Mutations in an antibody Fv modelled against a VRR-NUC domain-containing protein

The target was a VRR-NUC domain-containing protein, possibly represented here by a single domain. The site comprised a largely hydrophobic patch on its strands, with adjoining loops and a helix. All structures, and all gains, losses and neutral effects, were computed rather than measured.

Target sequence: MASGFQNRIKREYEKKGYKVIKLAKTNANGITDLMCLKDGKSIFIESKEANDSLKELQKYRIDELKALGFDAFCLQDGKGRVYG

Starting Fv: VH: QVQLVQSGAEVKKPGSSVKVSCKASGGILGDYLVGWVRQAPGQGLEWVGSVIATYGMINYARKFQGRVTITADKSSNIAYMELTSLRFEDTAVYYCARDLDIETEDGEKELTLTMAVWGQGTTVTVSS VL: QSALTQPPSASGSPGQSVTISCTGTYNDDVDDDKISWYQQHAGKVPKLMIFEVNQRASGVPDRFSGSKSGNTASLTVSGLQAEDEADYYCSSVNIFSLRLVFGGGTKLTVL

Computed backbone of the complex, before any changes:
């Protein structure tokens, strides 16, 4: 279950004043796990546990969000920002 | 329990501006999505724009970009919609509405992006 | 821009079921899981009936139900009653851009 690292990211961004929304229940296949809202900006974060890998559809979605002008990236436990 | 009360009807000339207010009681507006929807006589519902004030999120329908400004005053619990360069076709009832308040089983507040609580509407008439 | 197409009218007799469709286009990044349905009686403010495709709002009778197949969402009103006569609007919201669109509305007549 990826929720441990994901929840740490969520708490970190909440401390910074973001509204953090989990996107795991959406129909948008491969979309990032978290959407963070603050100061008129949306940040999209895919979270990966240390032993997991970023999938091609997830890379595509991150690229798509960045092309639309959003900040979007993948954080991996123990490695930091690994894509986007 | 949340109630939205809007400002009164307005009669405006073409080219002028109108600012409609929406005051909440029994709950806060700032953390929720507040939408503005209009309905011209005999017509359907048309989304104008939305705000989540606490987080600075503001979005307008493309049709209204450049003519609409949506704001909220968190301290007074009032949202506003200002529409400028009024035209005859802007004649409509303008509604404010607030998002649904839902908590998930794990206690997290979920954004549904719906309009569950509606104000009574403000009639704006544009005539010369 | 994305559009939601509804039939302009629908009708049924008391006790029957009526289904109202709401069809989106593939041209936009619309999240179908955020489809909602609103009821509006003549001269009244709209009322949220269904959200997230198939979730009933508080106080809405279980004879109102929502579903989706492909790019078409449906509102079904079973056990039709006279008070169900109203205009019905679907809406869709893109959760990423936070932009919303309404369908053109369907006038439901109870015969």
């Amino acid at each position: 279950m990826a929720s441990g690292f994901q929840n740490r990211i969520k708490r970190e961004y909440e401390k910074k004043g973001y509204k953090v929304i989990k996107l795991a229940k959406t129909n948008a296949n491969g979309i990032t796990d978290l959407m963070c809202l603050k100061d008129g900006k949306s940040i999209f974060i895919e979270s990966k546990e240390a032993n997991d890998s970023l999938k091609e559809l997830q890379k595509y979605r991150i690229d798509e969000l960045k092309a639309l002008g959003f900040d979007a990236f993948c954080l991996q436990d123990g490695k930091g920002r690994v894509y986007g | 329990q949340v109630q939205l009360v809007q400002s009164g009807a307005e009669v405006k000339k073409p080219g002028s501006s109108v600012k409609v207010s929406c005051k909440a009681s029994g709950g806060i507006l700032g953390d929720y999505l507040v939408g503005w929807v209009r309905q011209a006589p005999g017509q359907g519902l048309e989304w104008v724009g939305s705000v989540i004030a606490t987080y600075g999120m503001i979005n307008y329908a493309r049709k209204f970009q450049g003519r609409v400004t949506i704001t909220a005053d968190k301290s007074s619990n009032i949202a506003y919609m200002e529409l400028t360069s009024l035209r005859f076709e802007d004649t409509a009832v303008y509604y404010c509405a607030r998002d649904l308040d839902i908590e998930t089983e794990d206690g997290e507040k979920e954004l549904t992006l719906t309009m569950a609580v509606w104000g009574q509407g403000t009639t704006v008439t544009v005539s010369s | 821009q994305s559009a939601l197409t509804q039939p302009p009218s629908a009708s049924g007799s008391p006790g029957q079921s009526v289904t109202i469709s709401c069809t989106g286009t593939y041209n936009d990044d619309v999240d179908d899981d955020k489809i909602s349905w609103y009821q509006q009686h003549a001269g009244k403010v709209p009322k949220l009936m269904i959200f997230e495709v198939n979730q009933r709002a508080s106080g809405v009778p279980d004879r109102f139900s929502g579903s989706k197949s492909g790019n078409t969402a449906s509102l079904t009103v079973s056990g039709l009653q006279a008070e169900d006569e109203a205009d019905y609007y679907c809406s869709s919201v893109n959760i990423f851009s936070l932009r919303l669109v309404f369908g053109g509305g369907t006038k439901l007549t109870v015969l």

Numbering is sequential along each chain. Binder residues are marked heavy or light, and unmarked residues belong to the target. Each trial was compared with the template, the best design up to that point.

Trial 1 changed light aspartate 28 to glutamine and light phenylalanine 96 to valine. The aspartate had no stable contact, and the phenylalanine lay against Ile31 and Phe44. The variant was predicted to bind more tightly and became the template. Light Gln28 stayed free, while light Val96 met Phe44, Leu65 and Phe70. The pose shifted, heavy Asp106 paired with Lys22, and heavy Leu111 left Ile21. The smaller side chain may have allowed a better seating.

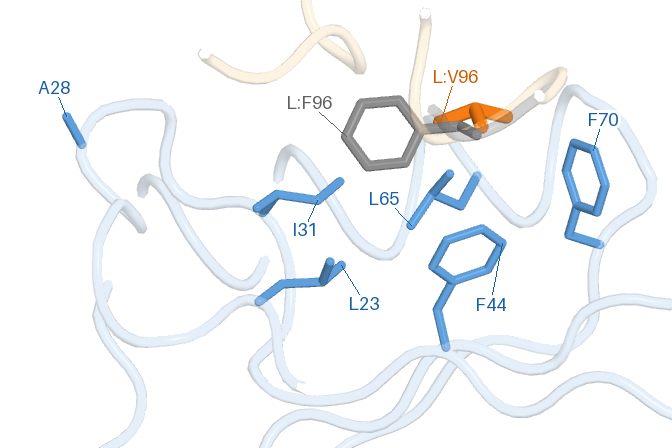
Light phenylalanine 96 (gray) to valine (orange), with target Ile31, Phe44, Leu65 and Phe70 (blue). The close-ups each come from a single predicted structure, whose polar contacts are dashed; the text counts only contacts that most of the models share.

Trial 2 changed heavy glutamate 105 to aspartate and light aspartate 32 to leucine. The first had no steady partner, and the second grazed Leu23 and Asn29. The predicted outcome was little change in affinity, and the template was kept. Neither new residue held a contact, which probably explained the result, although light Leu98 reached Leu37.

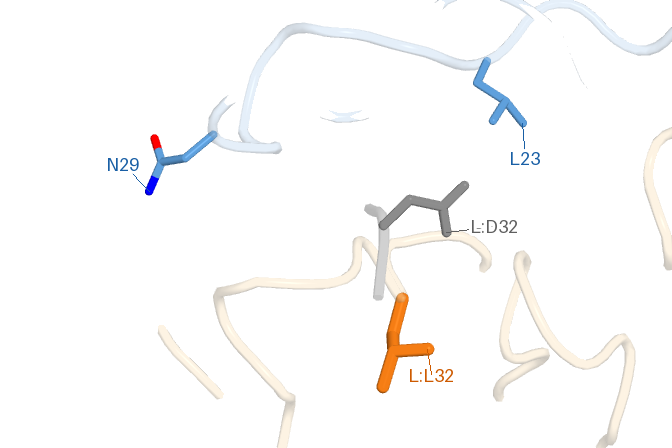
Light aspartate 32 to leucine, with Leu23 and Asn29.

Trial 3 changed heavy tyrosine 55 to serine and light aspartate 31 to leucine. The tyrosine rested on Tyr18, Lys19 and Leu37, with backbone hydrogen bonds to Asp39 and Gly40. The aspartate had a backbone-mediated hydrogen bond to Asn29. The model indicated a probable impairment. In a different pose, heavy Ser55 held nothing and light Leu31 met Tyr13, suggesting that an anchor had been lost.

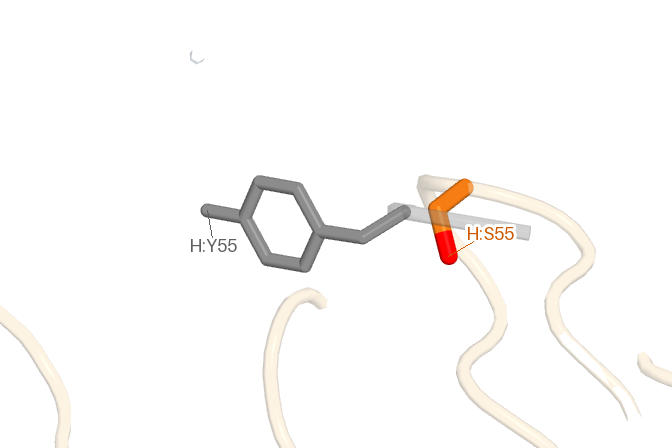
Heavy tyrosine 55 to serine, with the old binder superposed on the new pose and no target residue close enough to draw.

Trial 4 changed heavy tyrosine 55 to lysine, light aspartate 29 to tyrosine and light isoleucine 95 to valine. Besides the tyrosine's contacts, this involved the aspartate's backbone-mediated bond to Arg61 and the isoleucine's packing against Leu23 and Met35. The mutations were expected to weaken binding. The Fv docked differently, with heavy Lys55 near the like-charged Arg8, light Tyr29 free and light Val95 against Glu12. Loss of the ring was again a plausible cause.

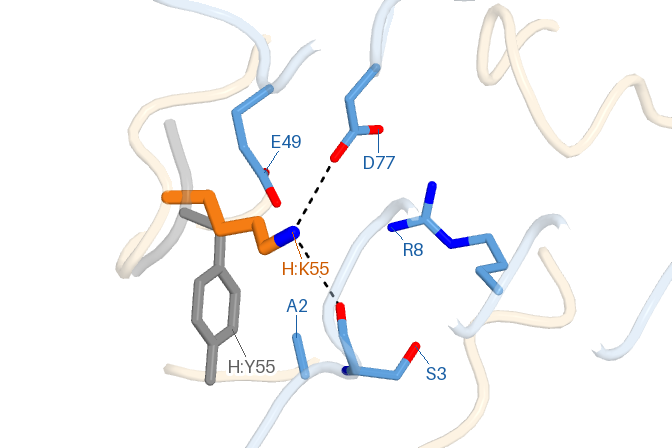
Heavy tyrosine 55 to lysine near Arg8, Glu49 and Asp77, with the old binder superposed on the new pose.

Trial 5 changed light aspartate 32 to phenylalanine and light valine 96 to phenylalanine. The aspartate skimmed Leu23 and Asn29, and the valine sat against Phe44, Leu65 and Phe70. The variant was predicted to be a worse binder. Light Phe32 reached Ala28, Ile31 and Arg61, light Phe96 added Ile31, and the pose shifted. The added contacts did not explain the loss, though two rings beside Ile31 may have crowded each other.

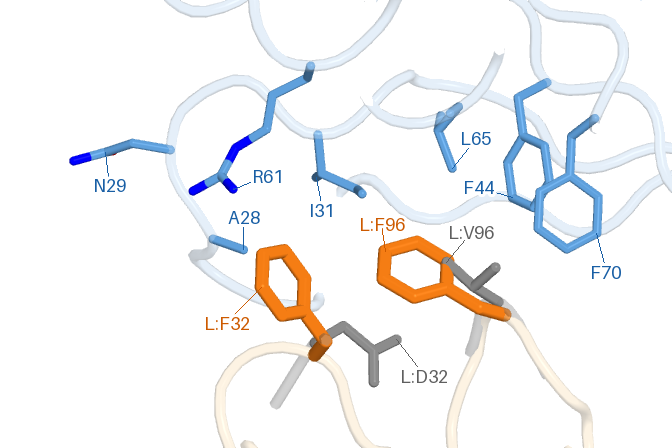
Light valine 96 and light aspartate 32 to phenylalanine, with Ala28, Ile31, Phe44 and Arg61.

Trial 6 changed heavy aspartate 101 to glutamate, heavy leucine 111 to proline and light glutamine 28 to aspartate. Only the leucine had a steady contact, with Lys19. With these mutations, modelled binding was severely compromised, and no reliable pose emerged. Proline restricts the backbone and may have distorted the heavy CDR3 loop.

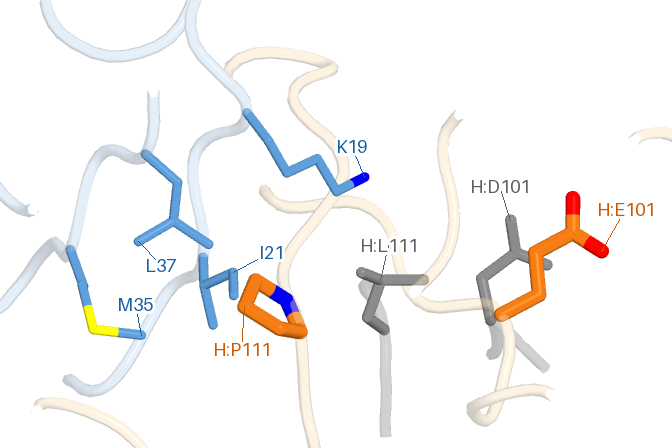
Heavy leucine 111 to proline and heavy aspartate 101 to glutamate, superposed on the template pose near Lys19, Ile21 and Leu37.

Trial 7 changed heavy glutamate 108 to aspartate and light aspartate 32 to tyrosine. The glutamate formed a salt bridge with Lys10, and the aspartate brushed Leu23 and Asn29. The variant was predicted to engage the target more tightly and became the template. Heavy Asp108 kept the bridge as the pose shifted. Light Tyr32 lay against Ala28, Ile31, Arg61 and Glu64, hydrogen-bonding to the last. A ring with a polar tip plausibly suited this mixed surface, though its effect was not isolated.

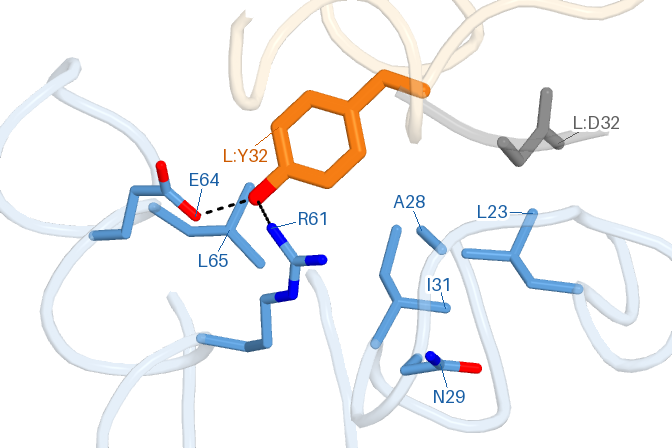
Light aspartate 32 to tyrosine, with Ala28, Ile31, Arg61 and Glu64.

Trial 8 changed heavy tyrosine 55 to phenylalanine, heavy leucine 111 to methionine and light valine 96 to isoleucine. These residues lay, respectively, on the Tyr18 patch, on Lys19 and Ile21, and on the Phe44 patch. The predicted outcome was a loss of affinity. All three replacements kept the same partners, so the contacts offered no explanation.

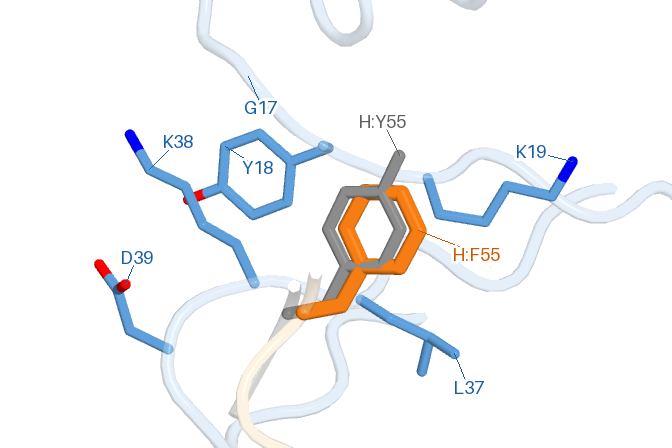
Heavy tyrosine 55 to phenylalanine, with Tyr18, Lys19, Leu37 and Asp39.

Trial 9 changed heavy glycine 56 to alanine, light aspartate 31 to alanine and light tyrosine 32 to tryptophan. The glycine grazed Asp39 and Gly40, the aspartate held Ala28 and Arg61, and the tyrosine bonded to Glu64. The computed effect was roughly neutral, and the template stood. Both new light residues largely disengaged. Compensation may have come from heavy Ala56 meeting Asp39 and Gly40, heavy Asp108 pairing with Arg11, and light Gln28 reaching Arg61 and Glu64.

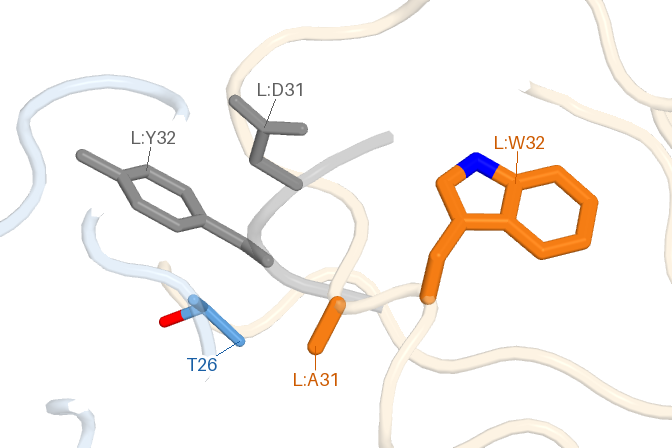
Light tyrosine 32 to tryptophan and light aspartate 31 to alanine near Thr26, with the old binder superposed on the new pose.

Trial 10 changed heavy tyrosine 55 to leucine and light glutamine 28 to tryptophan. The tyrosine covered Tyr18, Lys19 and Leu37, while the glutamine was free. The pair was expected to weaken binding greatly, and the complex could not be modelled with confidence. Hydrophobicity alone may not have replaced the flat ring, although the bulky tryptophan could also have interfered.

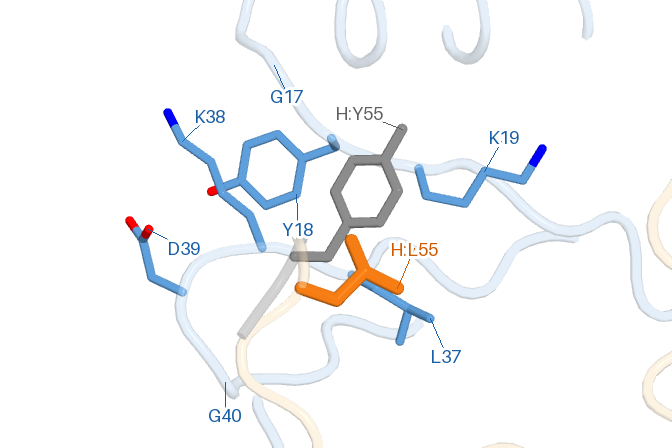
Heavy tyrosine 55 to leucine, superposed on the template pose beside Tyr18, Lys19 and Leu37.

Trial 11 changed light tyrosine 32 to glutamate and light leucine 98 to histidine. The tyrosine spanned Ala28, Ile31, Arg61 and Glu64, and the leucine just reached Met35. The variant was predicted to be a far worse binder and had no dependable pose. Both mutations put polar groups near hydrophobic surface. Charge alone seemed an insufficient reason, since earlier templates had tolerated light Asp32.

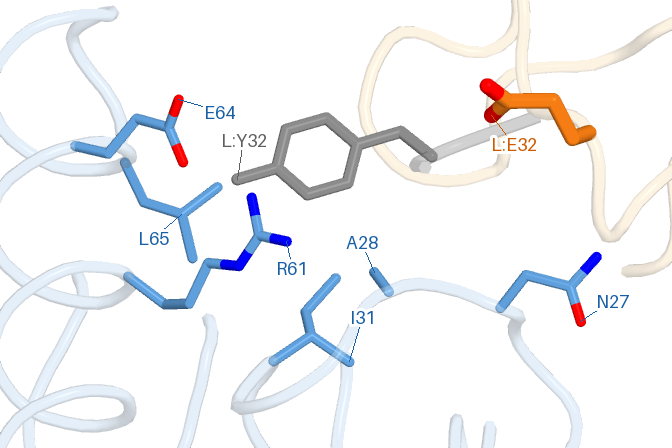
Light tyrosine 32 to glutamate, superposed on the template pose beside Ile31, Arg61 and Glu64.

Trial 12 changed heavy glutamate 110 to asparagine, light aspartate 29 to serine and light isoleucine 95 to valine. The glutamate skimmed Lys22 and Lys25, the aspartate was free, and the isoleucine lay against Thr26 and Ile31. With these mutations, modelled binding improved, and the variant became the template. Heavy Asn110 settled against Ile21 and Lys22, light Val95 met Leu23, and light Ser29 stayed free. A new hydrogen bond from the asparagine to the Lys22 backbone may have contributed.

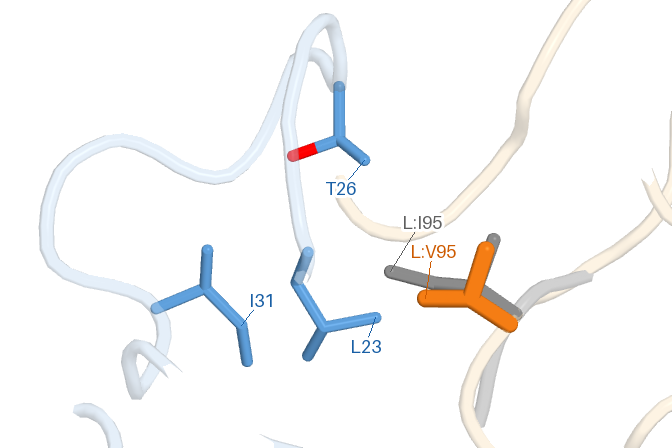
Light isoleucine 95 to valine, with Leu23, Thr26 and Ile31.

Trial 13 changed heavy tyrosine 55 to arginine and light asparagine 54 to phenylalanine. The tyrosine retained its packing and backbone bonds, while the asparagine had no stable contact. The variant was predicted to bind far less tightly, with no trustworthy pose. Arginine would have replaced the ring with a positive charge beside Lys19, a likely mismatch.

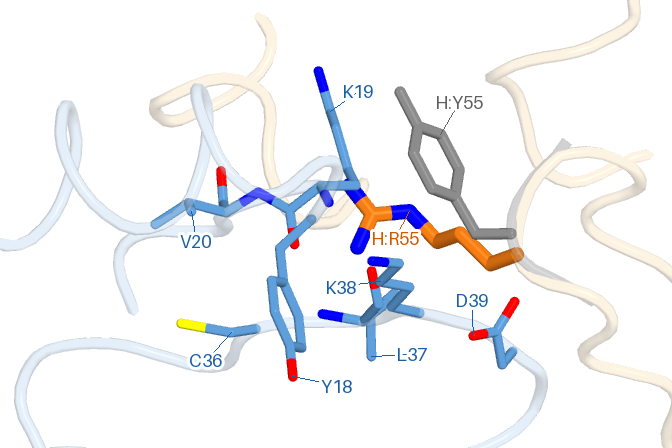
Heavy tyrosine 55 to arginine, superposed on the template pose beside Tyr18, Lys19 and Leu37.

Trial 14 changed heavy methionine 57 to tyrosine and light valine 95 to leucine. The methionine lay along Leu37, Gly40 and Lys41, and the valine against Leu23. The predicted outcome was reduced affinity. Light Leu95 kept Leu23, but heavy Tyr57 only grazed Gly40, and heavy Asn110 left Ile21. A rigid ring probably followed this surface less well than flexible methionine.

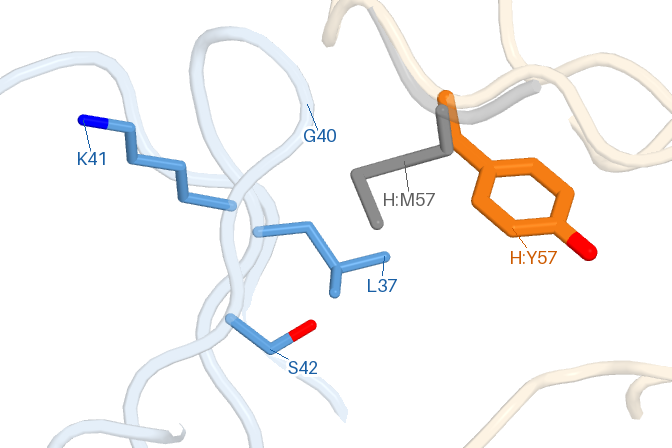
Heavy methionine 57 to tyrosine, with Leu37, Gly40 and Lys41.

Trial 15 changed heavy asparagine 110 to tyrosine, light lysine 34 to aspartate and light asparagine 54 to tyrosine. The first held Ile21 and Lys22, the second touched Thr26, and the third was free. The model pointed to impaired binding. Heavy Tyr110 met Lys10 and Lys22, light Asp34 brushed Asn27, and light Tyr54 took over Thr26. This packing apparently did not offset losing the Lys22 backbone bond and the contact between heavy Met57 and Lys41.

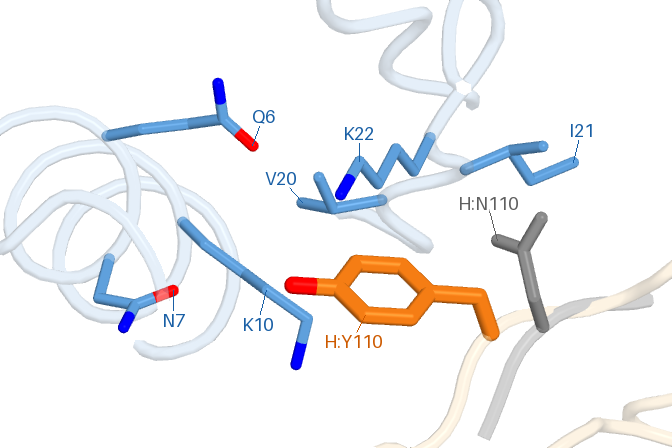
Heavy asparagine 110 to tyrosine, with Lys10, Ile21 and Lys22.

Trial 16 changed heavy glycine 56 to alanine and light valine 53 to asparagine. The glycine shared a backbone hydrogen bond with Gly40, and the valine had no steady partner. The mutations were expected to leave binding about as it was, and neither was retained. Heavy Ala56 kept the bond and touched Asp39, while light Asn53 stayed free. The methyl group seemed to fit without adding much.

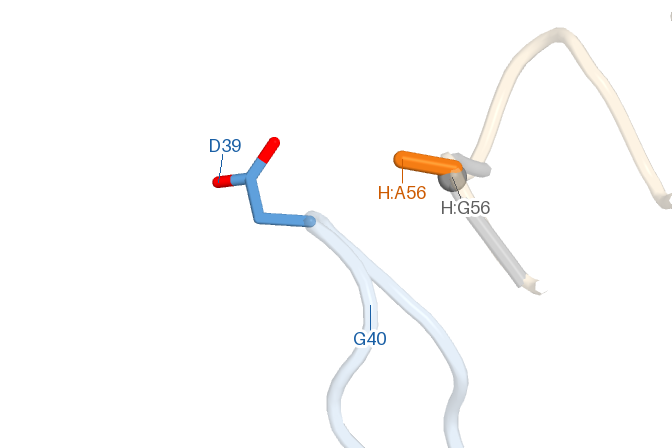
Heavy glycine 56 to alanine, with Asp39 and Gly40.

Trial 17 changed heavy leucine 111 to alanine and light glutamine 28 to aspartate. The leucine rested on Lys19 and Ile21, and the glutamine grazed Glu64. The variant was predicted to be a better binder and became the template. Light Asp28 still grazed Glu64, and heavy Ala111 kept Ile21, although heavy Asn110 lost it. Heavy Asp31 and heavy Ile52 now engaged Lys19, and heavy Lys109 bonded to Lys10. Removing bulk may have let these neighbors approach.

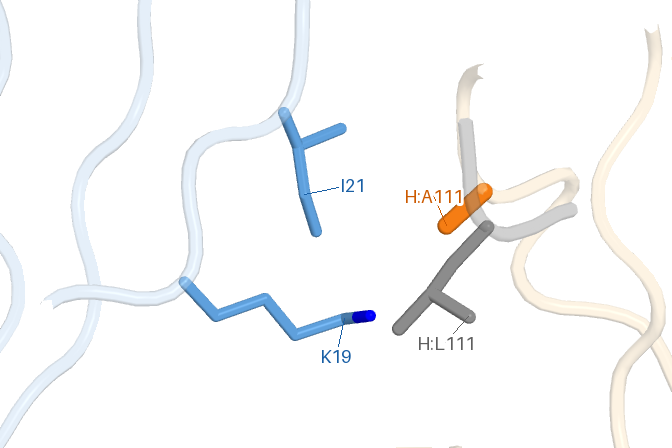
Heavy leucine 111 to alanine, with Lys19 and Ile21.

Trial 18 changed light tyrosine 26 to asparagine and light valine 95 to histidine. The tyrosine had no stable target contact, and the valine lay against Leu23 and Thr26. With these mutations, modelled binding was badly compromised, and no credible pose was found. The larger, polar histidine may have fitted poorly beside Leu23, or the tyrosine may have supported its own loop.

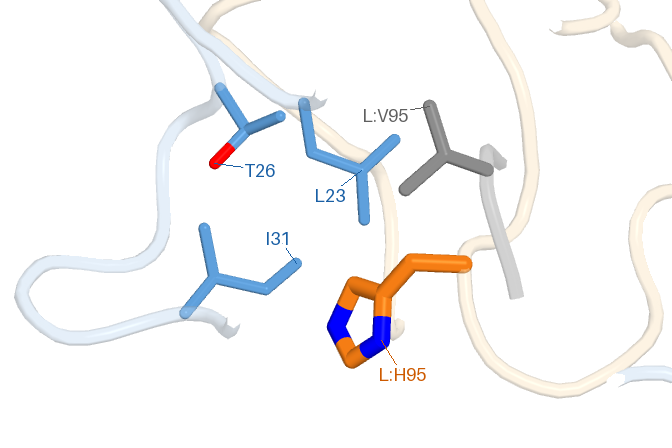
Light valine 95 to histidine, superposed on the template pose beside Leu23, Thr26 and Ile31.

The best design came from trial 17. It had a confidently modelled interface and was predicted to bind far better than the starting Fv. It carried heavy Asp108, Asn110 and Ala111, and light Ser29, Tyr32, Val95 and Val96, with light position 28 back at aspartate.

Final Fv: VH: QVQLVQSGAEVKKPGSSVKVSCKASGGILGDYLVGWVRQAPGQGLEWVGSVIATYGMINYARKFQGRVTITADKSSNIAYMELTSLRFEDTAVYYCARDLDIETEDGDKNATLTMAVWGQGTTVTVSS VL: QSALTQPPSASGSPGQSVTISCTGTYNDSVDYDKISWYQQHAGKVPKLMIFEVNQRASGVPDRFSGSKSGNTASLTVSGLQAEDEADYYCSSVNVVSLRLVFGGGTKLTVL

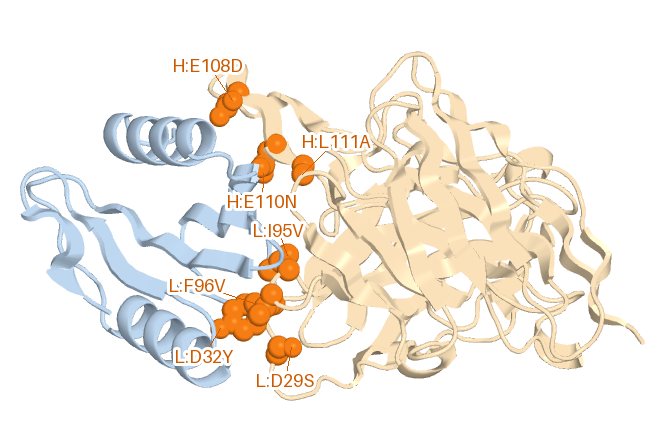
The final complex, with the target pale blue, the binder pale orange and side chains differing from the start as orange spheres.

Although no mutation was tested alone, the predictions favored tyrosine at heavy 55 over Tyr18, Lys19 and Leu37, with flexible methionine at heavy 57. In heavy CDR3, they favored acids at 106 and 108 facing Lys22 and Lys10, asparagine at 110 for the Lys22 backbone, and a small residue at 111 against Ile21. In the light chain, they favored valines at 95 and 96 for Leu23 and the Phe44 patch, and leucine at 98 for Leu37. Light Asp31 and Tyr32 complemented Arg61 and Glu64, but appeared replaceable when other contacts compensated. The changes to avoid, on these predictions, were any replacement of heavy Tyr55, proline at heavy 111, tyrosine at heavy 57 or 110, added bulk at light 95 or 96, glutamate at light 32, and histidine at the hydrophobic light CDR3 contacts.